Student: The target is the lysozyme inhibitor LprI-like N-terminal domain-containing protein from Pseudomonadaceae: MFNSRTISLIFLILFVRTALSDDVSNPCKEIEASSQIALCAQYNKEQSDALLNSSYKATLNRIRLQYRNSPLLADQYISLLKTAQREWIDLRDADCKLEAFEIEETAEAYQVTIDNCIAKMSDDRADYLNRIAPDI

The starting binder is a nanobody, numbered sequentially along its chain: EVQLVESGGGLVQPGGSLTLSCAASGFTFRILFSAWYRQAPGKKRELVAGIFTYGRTFYMDSVKGRFTISRDNAKNSVYLQMNSLRAEDTAVYYCATYSALRDGIKEVWGQGTLVTVSS

In silico complex, binder last:
Amino acid sequence: MFNSRTISLIFLILFVRTALSDDVSNPCKEIEASSQIALCAQYNKEQSDALLNSSYKATLNRIRLQYRNSPLLADQYISLLKTAQREWIDLRDADCKLEAFEIEETAEAYQVTIDNCIAKMSDDRADYLNRIAPDI
Amino acid sequence: EVQLVESGGGLVQPGGSLTLSCAASGFTFRILFSAWYRQAPGKKRELVAGIFTYGRTFYMDSVKGRFTISRDNAKNSVYLQMNSLRAEDTAVYYCATYSALRDGIKEVWGQGTLVTVSS
Repeated sequence: MFNSRTISLIFLILFVRTALSDDVSNPCKEIEASSQIALCAQYNKEQSDALLNSSYKATLNRIRLQYRNSPLLADQYISLLKTAQREWIDLRDADCKLEAFEIEETAEAYQVTIDNCIAKMSDDRADYLNRIAPDI
Repeated sequence: EVQLVESGGGLVQPGGSLTLSCAASGFTFRILFSAWYRQAPGKKRELVAGIFTYGRTFYMDSVKGRFTISRDNAKNSVYLQMNSLRAEDTAVYYCATYSALRDGIKEVWGQGTLVTVSS
């Protein structure tokens, strides 16, 4: 006699894999409590950080391709880009702490404020980076 | 004390449009997130659309492309533009705001505004 427990286990495994694959742990889909706002803000920050890193890598590759016949100029351009990006990250992080100053650091709203600020600034910086050494 | 006042609900035919407004009065220190929720009779309240202070938005799947949430910081107001309305959009719509306090998050809700989509 076929065991219904075996069938239920198989269906559970399939549903879990499908849900994880399709839903990608996006905490912004249902917000019923303030802790879910914090998870959504963190998720948004992480997506913006990934976009920023992708835009930075794309910019490096564009410079290398466009200046492949002028390697000393490519090196100089990349050196300036690396310095600008490092200093900009420091500014972003400092400005976001300044924005959150009046909130206690142990309060949930502190990290939500930081993550929202980082996400916004990182999206804007990614747009800027995408305009460096543009394809013509 | 922060109070939220919704307006713009009413009766509309399928395919019609409505704009919901949510005006905040009183002290509104550092709003983190604003949202529209809805609750149909006999159903669980569900998030319809949300907007973070810096403009990032979220929509439930069934309203994407039909509804638009926006914020006017100068008026301390949040809007929900609802287009291509369907019978299943019939519900009481609630506005909520989540504001940073020095040591927590303050959650404020409006009284709700009824939207009825019917022939």

Every structure and binding outcome here is a computational prediction, not a measurement.

In the first round, the binder's CDR2 residue Arg56 hydrogen-bonds to target Asn44 and Ser48 and forms a salt bridge with Asp123. Does Arg56Asn strengthen binding?

Tutor: No, predicted binding gets weaker, and the variant has no reliable docked position. Asparagine is shorter and uncharged, so it probably cannot replace that polar network. The starting design remains the parent, the one we build on.

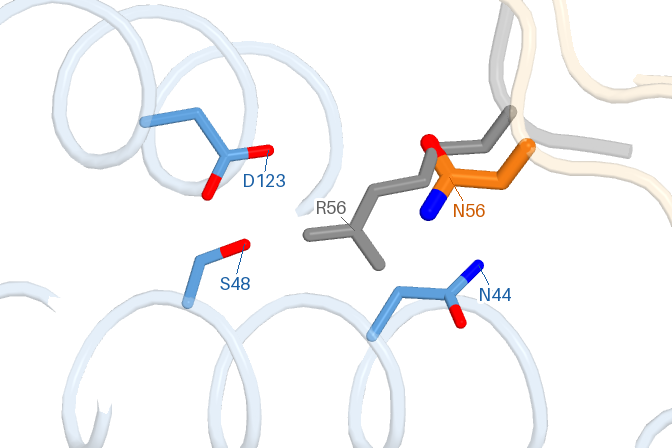
Arg56Asn, with the old side chain gray, the new one orange, and target Asn44, Ser48 and Asp123 blue. Here and below, any dashes link polar atoms that lie close in one sampled model; the text counts only contacts that most of the models share.

Student: Binder Leu101, in CDR3, only grazes target Ile103 and Ala109. Summarise what Leu101Val means for binding.

Tutor: Essentially unaltered binding is predicted, so the parent stays. Valine grazes the same pair, suggesting that neither side chain contributes much at this edge.

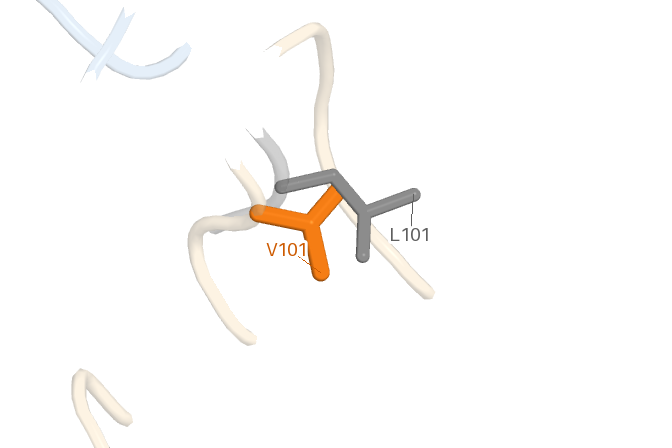
Leu101Val, with no target residue near enough to be drawn.

Student: Binder Leu32, in CDR1, rests against target Ala109 and Val112. Is Leu32Val better, worse or the same as the parent?

Tutor: Worse, by prediction. Valine keeps the Val112 contact but loses Ala109, and binder Tyr54 trades its hydrogen bond to target Glu99 for contact with Ala119. Leucine's extra length probably fills this hydrophobic patch better.

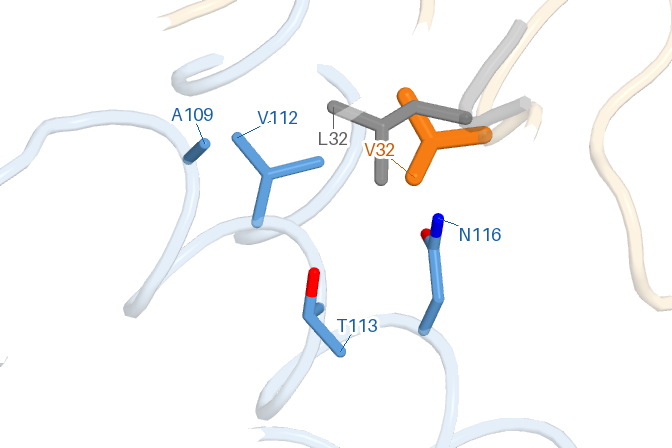
Leu32Val beside target Ala109, Val112, Thr113 and Asn116.

Student: Binder Thr53, in CDR2, has no lasting target contact, while Asp103, in CDR3, brushes target Glu104 and Ala107. Does Thr53Asn + Asp103Ser strengthen binding?

Tutor: Yes, predicted binding strengthens, and this becomes the parent. Asn53 meets target Asn116 and hydrogen-bonds to it, Ser103 remains peripheral, and binder Tyr54 again exchanges target Glu99 for Ala119. The new bond may help, as may removing a negative charge near Glu104, but this round cannot separate the swaps.

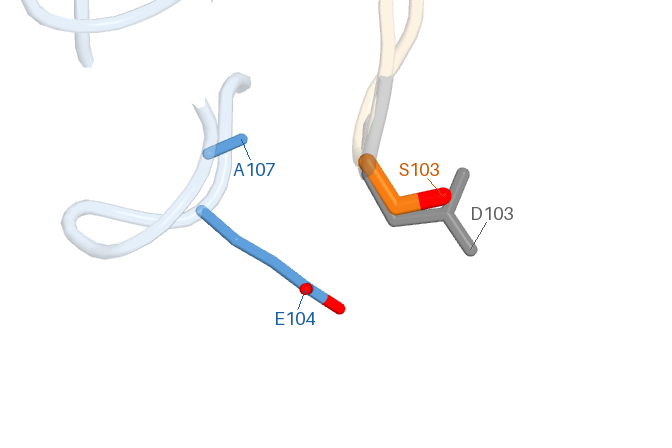
Asp103Ser beside target Glu104 and Ala107.

Student: Binder Leu32 now touches target Val112 and makes a backbone hydrogen bond to Asn116. Its neighbour Phe33 lies against target Ile31 and Ile37. What is the consequence of Leu32Val + Phe33Met?

Tutor: Greatly reduced binding is predicted, with no dependable placement on the target. Shortening the leucine and removing the aromatic ring may loosen two hydrophobic contacts together, though each swap's share is unknown.

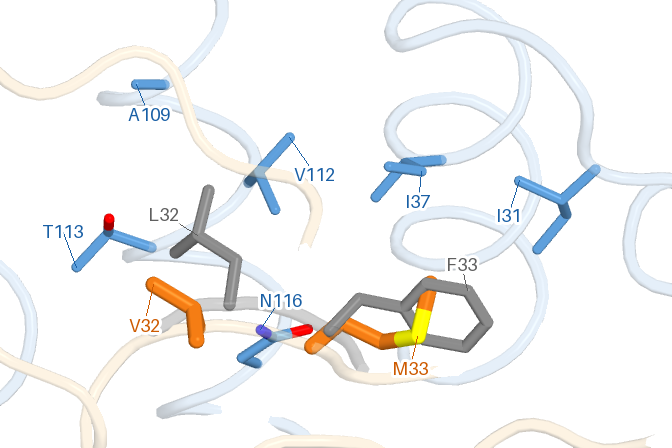
Leu32Val + Phe33Met laid onto the parent's pose, near target Ile31, Ile37, Val112 and Asn116.

Student: Binder Arg30, in CDR1, has no consistent partner in this parent. Is Arg30Tyr better, worse or the same?

Tutor: Far worse, in the model. Tyrosine hydrogen-bonds to target Glu99 and touches Thr113, but binder Leu32 loses its backbone bond to target Asn116. Accommodating the ring may displace the loop, costing more than the new contacts return.

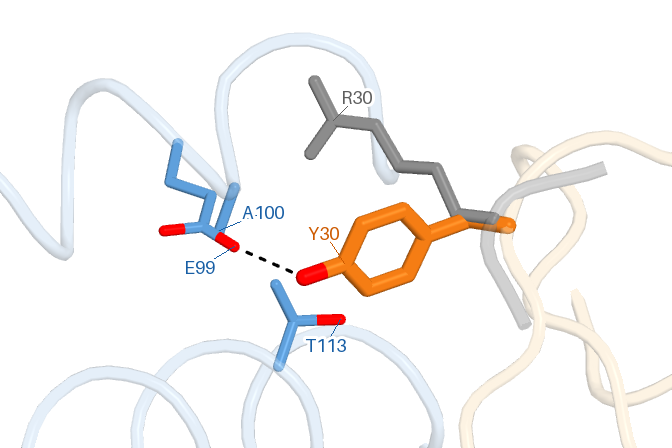
Arg30Tyr beside target Glu99, Ala100 and Thr113.

Student: Binder Tyr54, in CDR2, lies against target Asn116, Ala119 and Lys120. Does changing it along with the unpartnered arginine, as Arg30Lys + Tyr54Ser, strengthen binding?

Tutor: No, computed binding gets weaker. Lys30 gains a salt bridge with target Glu99, but Ser54 misses Ala119, and binder Asn53 and Arg56 lose hydrogen bonds to target Asn116 and the Asn44 backbone, respectively. Losing the ring may unsettle CDR2, although either swap could be responsible.

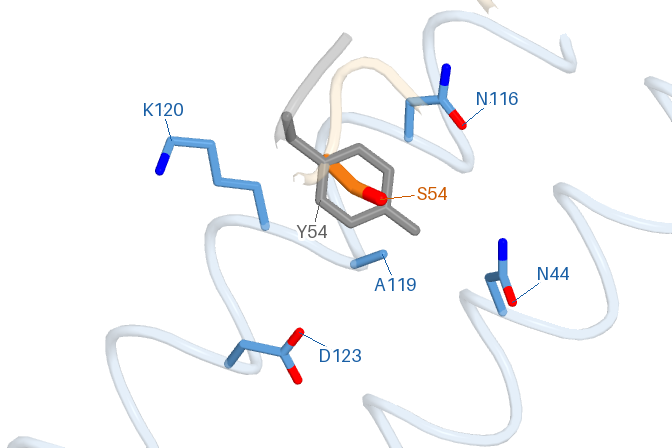
Tyr54Ser beside target Asn116, Ala119 and Lys120.

Student: Summarise the effect of replacing only that tyrosine, with Tyr54Thr.

Tutor: Sharply reduced binding is expected. The modelled arrangement is too uncertain to read contacts from, but threonine is probably too small to cover the stretch of target helix that the ring covers.

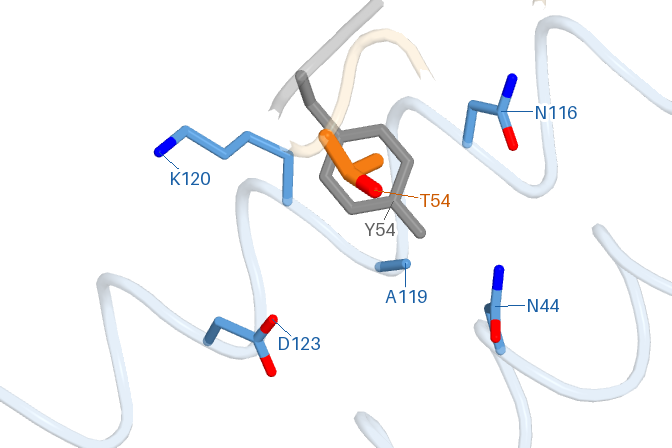
Tyr54Thr with target Asn116, Ala119 and Lys120.

Student: Binder Phe58, in CDR2, leans on target Cys28. Can you tell me whether Phe58Asn is better, worse or the same as the parent?

Tutor: Far better, by prediction, and it becomes the parent. Asn58 still touches Cys28 and adds a hydrogen bond to its backbone, although binder Arg56 loses its bond to the backbone of target Asn44. An accessible loop backbone plausibly suits a small amide better than a hydrophobic ring.

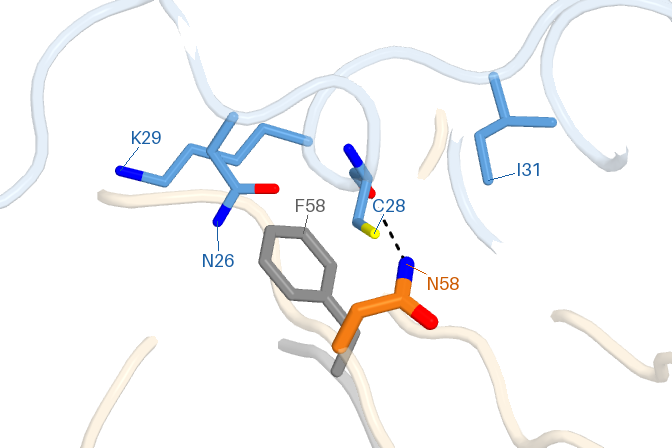
Phe58Asn beside target Asn26, Cys28, Lys29 and Ile31.

Student: Binder Arg56 retains its other bonds to target Asn44, Ser48 and Asp123. Does Arg56Ile strengthen binding?

Tutor: No, modelled binding gets much weaker. Isoleucine touches target Ala119 but supplies neither the hydrogen bonds nor the salt bridge. Together with the asparagine result, this suggests that the site needs arginine's reach and positive charge.

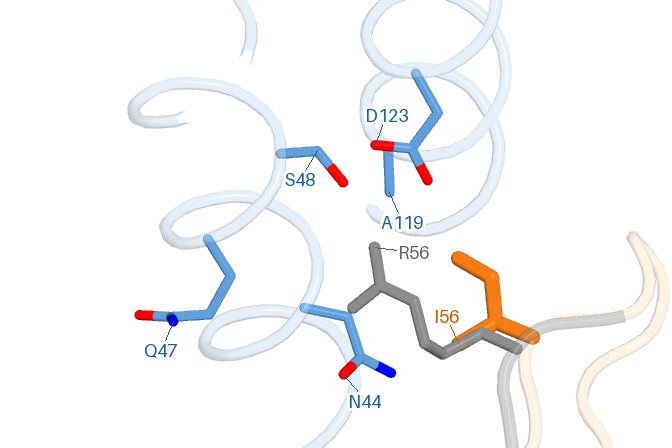
Arg56Ile beside target Asn44, Ser48, Ala119 and Asp123.

Student: Binder Tyr54 covers target Asn116, Ala119 and Lys120, and Tyr98, in CDR3, touches target Ile37. Summarise the consequence of Tyr54Arg + Tyr98Phe.

Tutor: Greatly reduced binding is predicted. Phe98 keeps the Ile37 contact, while Arg54 forms a salt bridge with target Glu99 and touches Asn116, Cys117 and Lys120, leaving Ala119. Binder Leu32 loses its backbone bond, and binder Phe52 loses target Ala41. The new salt bridge apparently cannot offset these disturbances, but neither swap can be blamed alone.

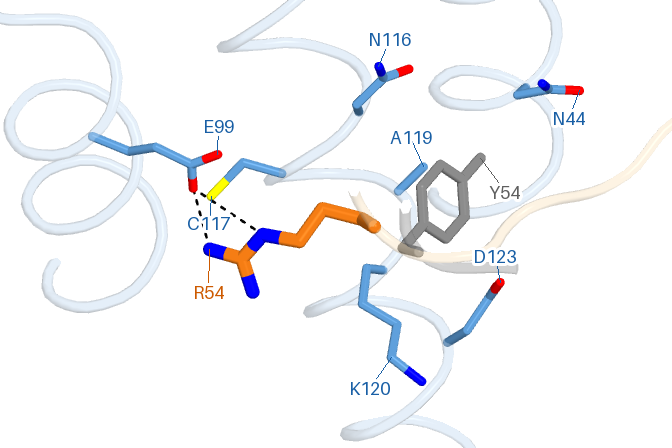
Tyr54Arg beside target Glu99, Asn116, Cys117, Ala119 and Lys120.

Student: Binder Asn53 hydrogen-bonds to target Asn116. Is Asn53Ser better, worse or the same as the parent?

Tutor: Worse, in the prediction. Serine hardly reaches Asn116 and the bond disappears, probably because the side chain is too short. This supports a useful role for Asn53 in the earlier paired swap.

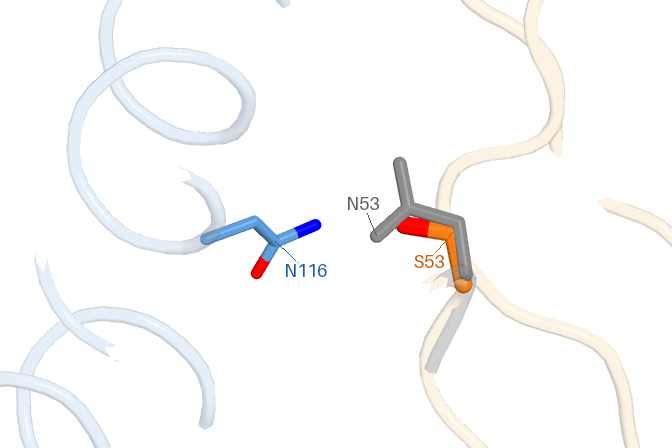
Asn53Ser beside target Asn116.

Student: In CDR3, binder Tyr98 touches target Ile37, while binder Ala100 skims target Ile103, Ala109 and Thr113. Does Tyr98Phe + Ala100Leu strengthen binding?

Tutor: No, predicted binding gets far weaker. Phe98 adds contact with target Ala33, and Leu100 settles against target Ala109 and Val112. However, binder Leu32 loses Ala109 and its backbone bond, and binder Phe52 loses target Ala41. The leucines may compete for one patch. Yet both Tyr98Phe variants lose that backbone bond and Ala41, so the missing hydroxyl could also matter.

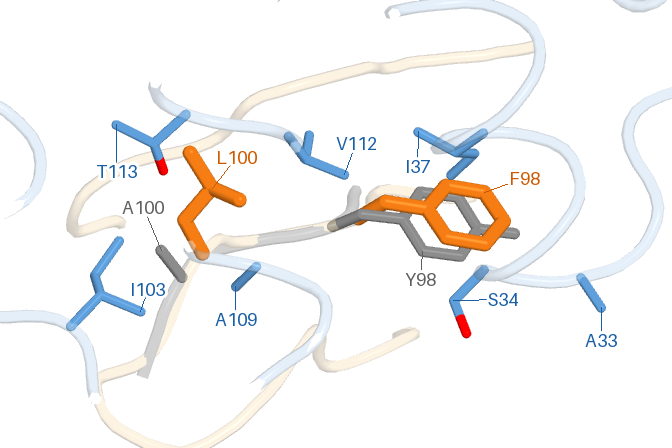
Tyr98Phe + Ala100Leu beside target Ala33, Ile37, Ala109 and Val112.

Student: Binder Gly104, in CDR3, lightly touches target Ala107 and Ala109. Summarise the effect of Gly104Lys.

Tutor: Strongly reduced binding is computed. Lysine merely brushes Ala109, and binder Arg30 gains contact with target Ile103. These contacts do not explain the drop; perhaps the loop needs glycine's backbone freedom.

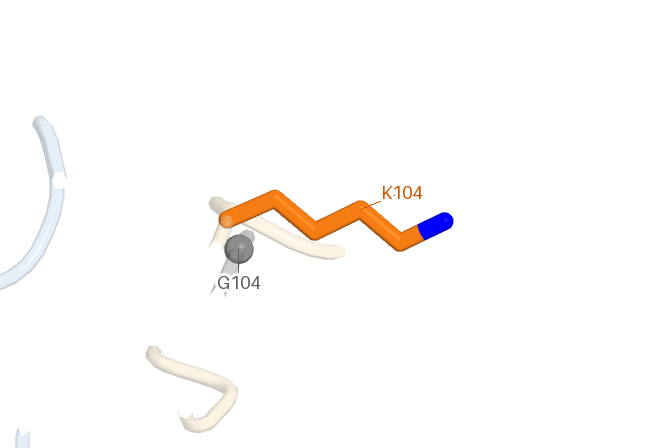
Gly104Lys, with no target residue close enough to appear.

Student: Binder Arg56 bonds to target Asn44, Ser48 and Asp123. Arg102, in CDR3, rests against target Glu104, their backbones hydrogen-bonded. Is Arg56Ile + Arg102Pro better, worse or the same as the parent?

Tutor: Far worse, by prediction. Pro102 keeps the backbone bond but loses the packing, Ile56 only touches Asn44, and binder Asn58 loses its bond to target Cys28. Arg56Ile alone causes a large predicted loss and may suffice here, leaving proline's effect unresolved.

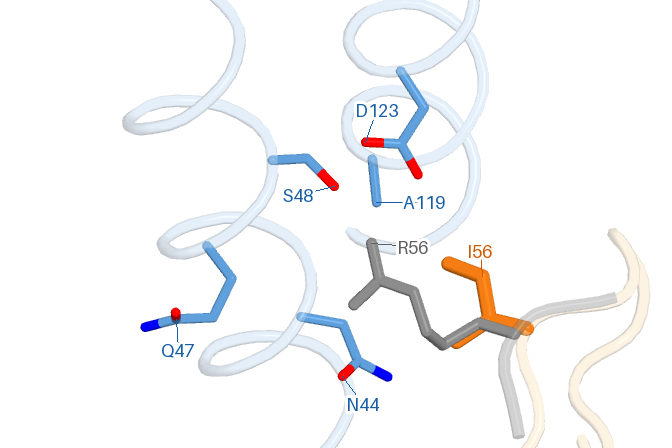
Arg56Ile with target Asn44, Ser48 and Asp123.

Student: Which design is best overall?

Tutor: The one carrying Thr53Asn + Phe58Asn + Asp103Ser, predicted to bind far better than the start: EVQLVESGGGLVQPGGSLTLSCAASGFTFRILFSAWYRQAPGKKRELVAGIFNYGRTNYMDSVKGRFTISRDNAKNSVYLQMNSLRAEDTAVYYCATYSALRSGIKEVWGQGTLVTVSS

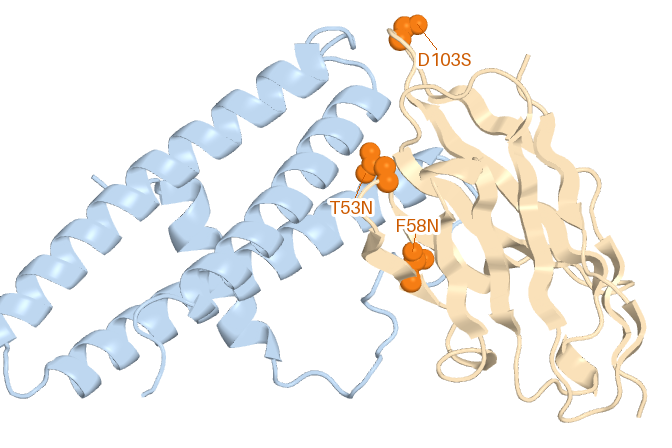
The whole final complex, with the target pale blue, the binder pale orange and the side chains that differ from the start as orange spheres.

Student: What does this target want from a binder?

Tutor: The predictions favor well-placed polar groups in CDR2: asparagine at 53 for target Asn116, asparagine at 58 for the target's Cys28 backbone, and a long, positive arginine at 56 for target Asn44, Ser48 and Asp123.

They also favor keeping the surrounding packing, with binder Leu32 on target Ala109 and Val112, and the ring of binder Tyr54 along target Asn116, Ala119 and Lys120. The binder's aromatic Phe33 and Tyr98 cover target Ile37, though neither is changed alone, and the value of binder Ser103 is likewise unresolved.

In the binder, they argue against shrinking 32, 53 or 54, removing the charge at 56, putting tyrosine at 30 or lysine at 104, and possibly enlarging 100. Extra contacts are not enough: every variant here that gains some while losing the backbone bond from binder Leu32 to target Asn116 is predicted to bind far worse.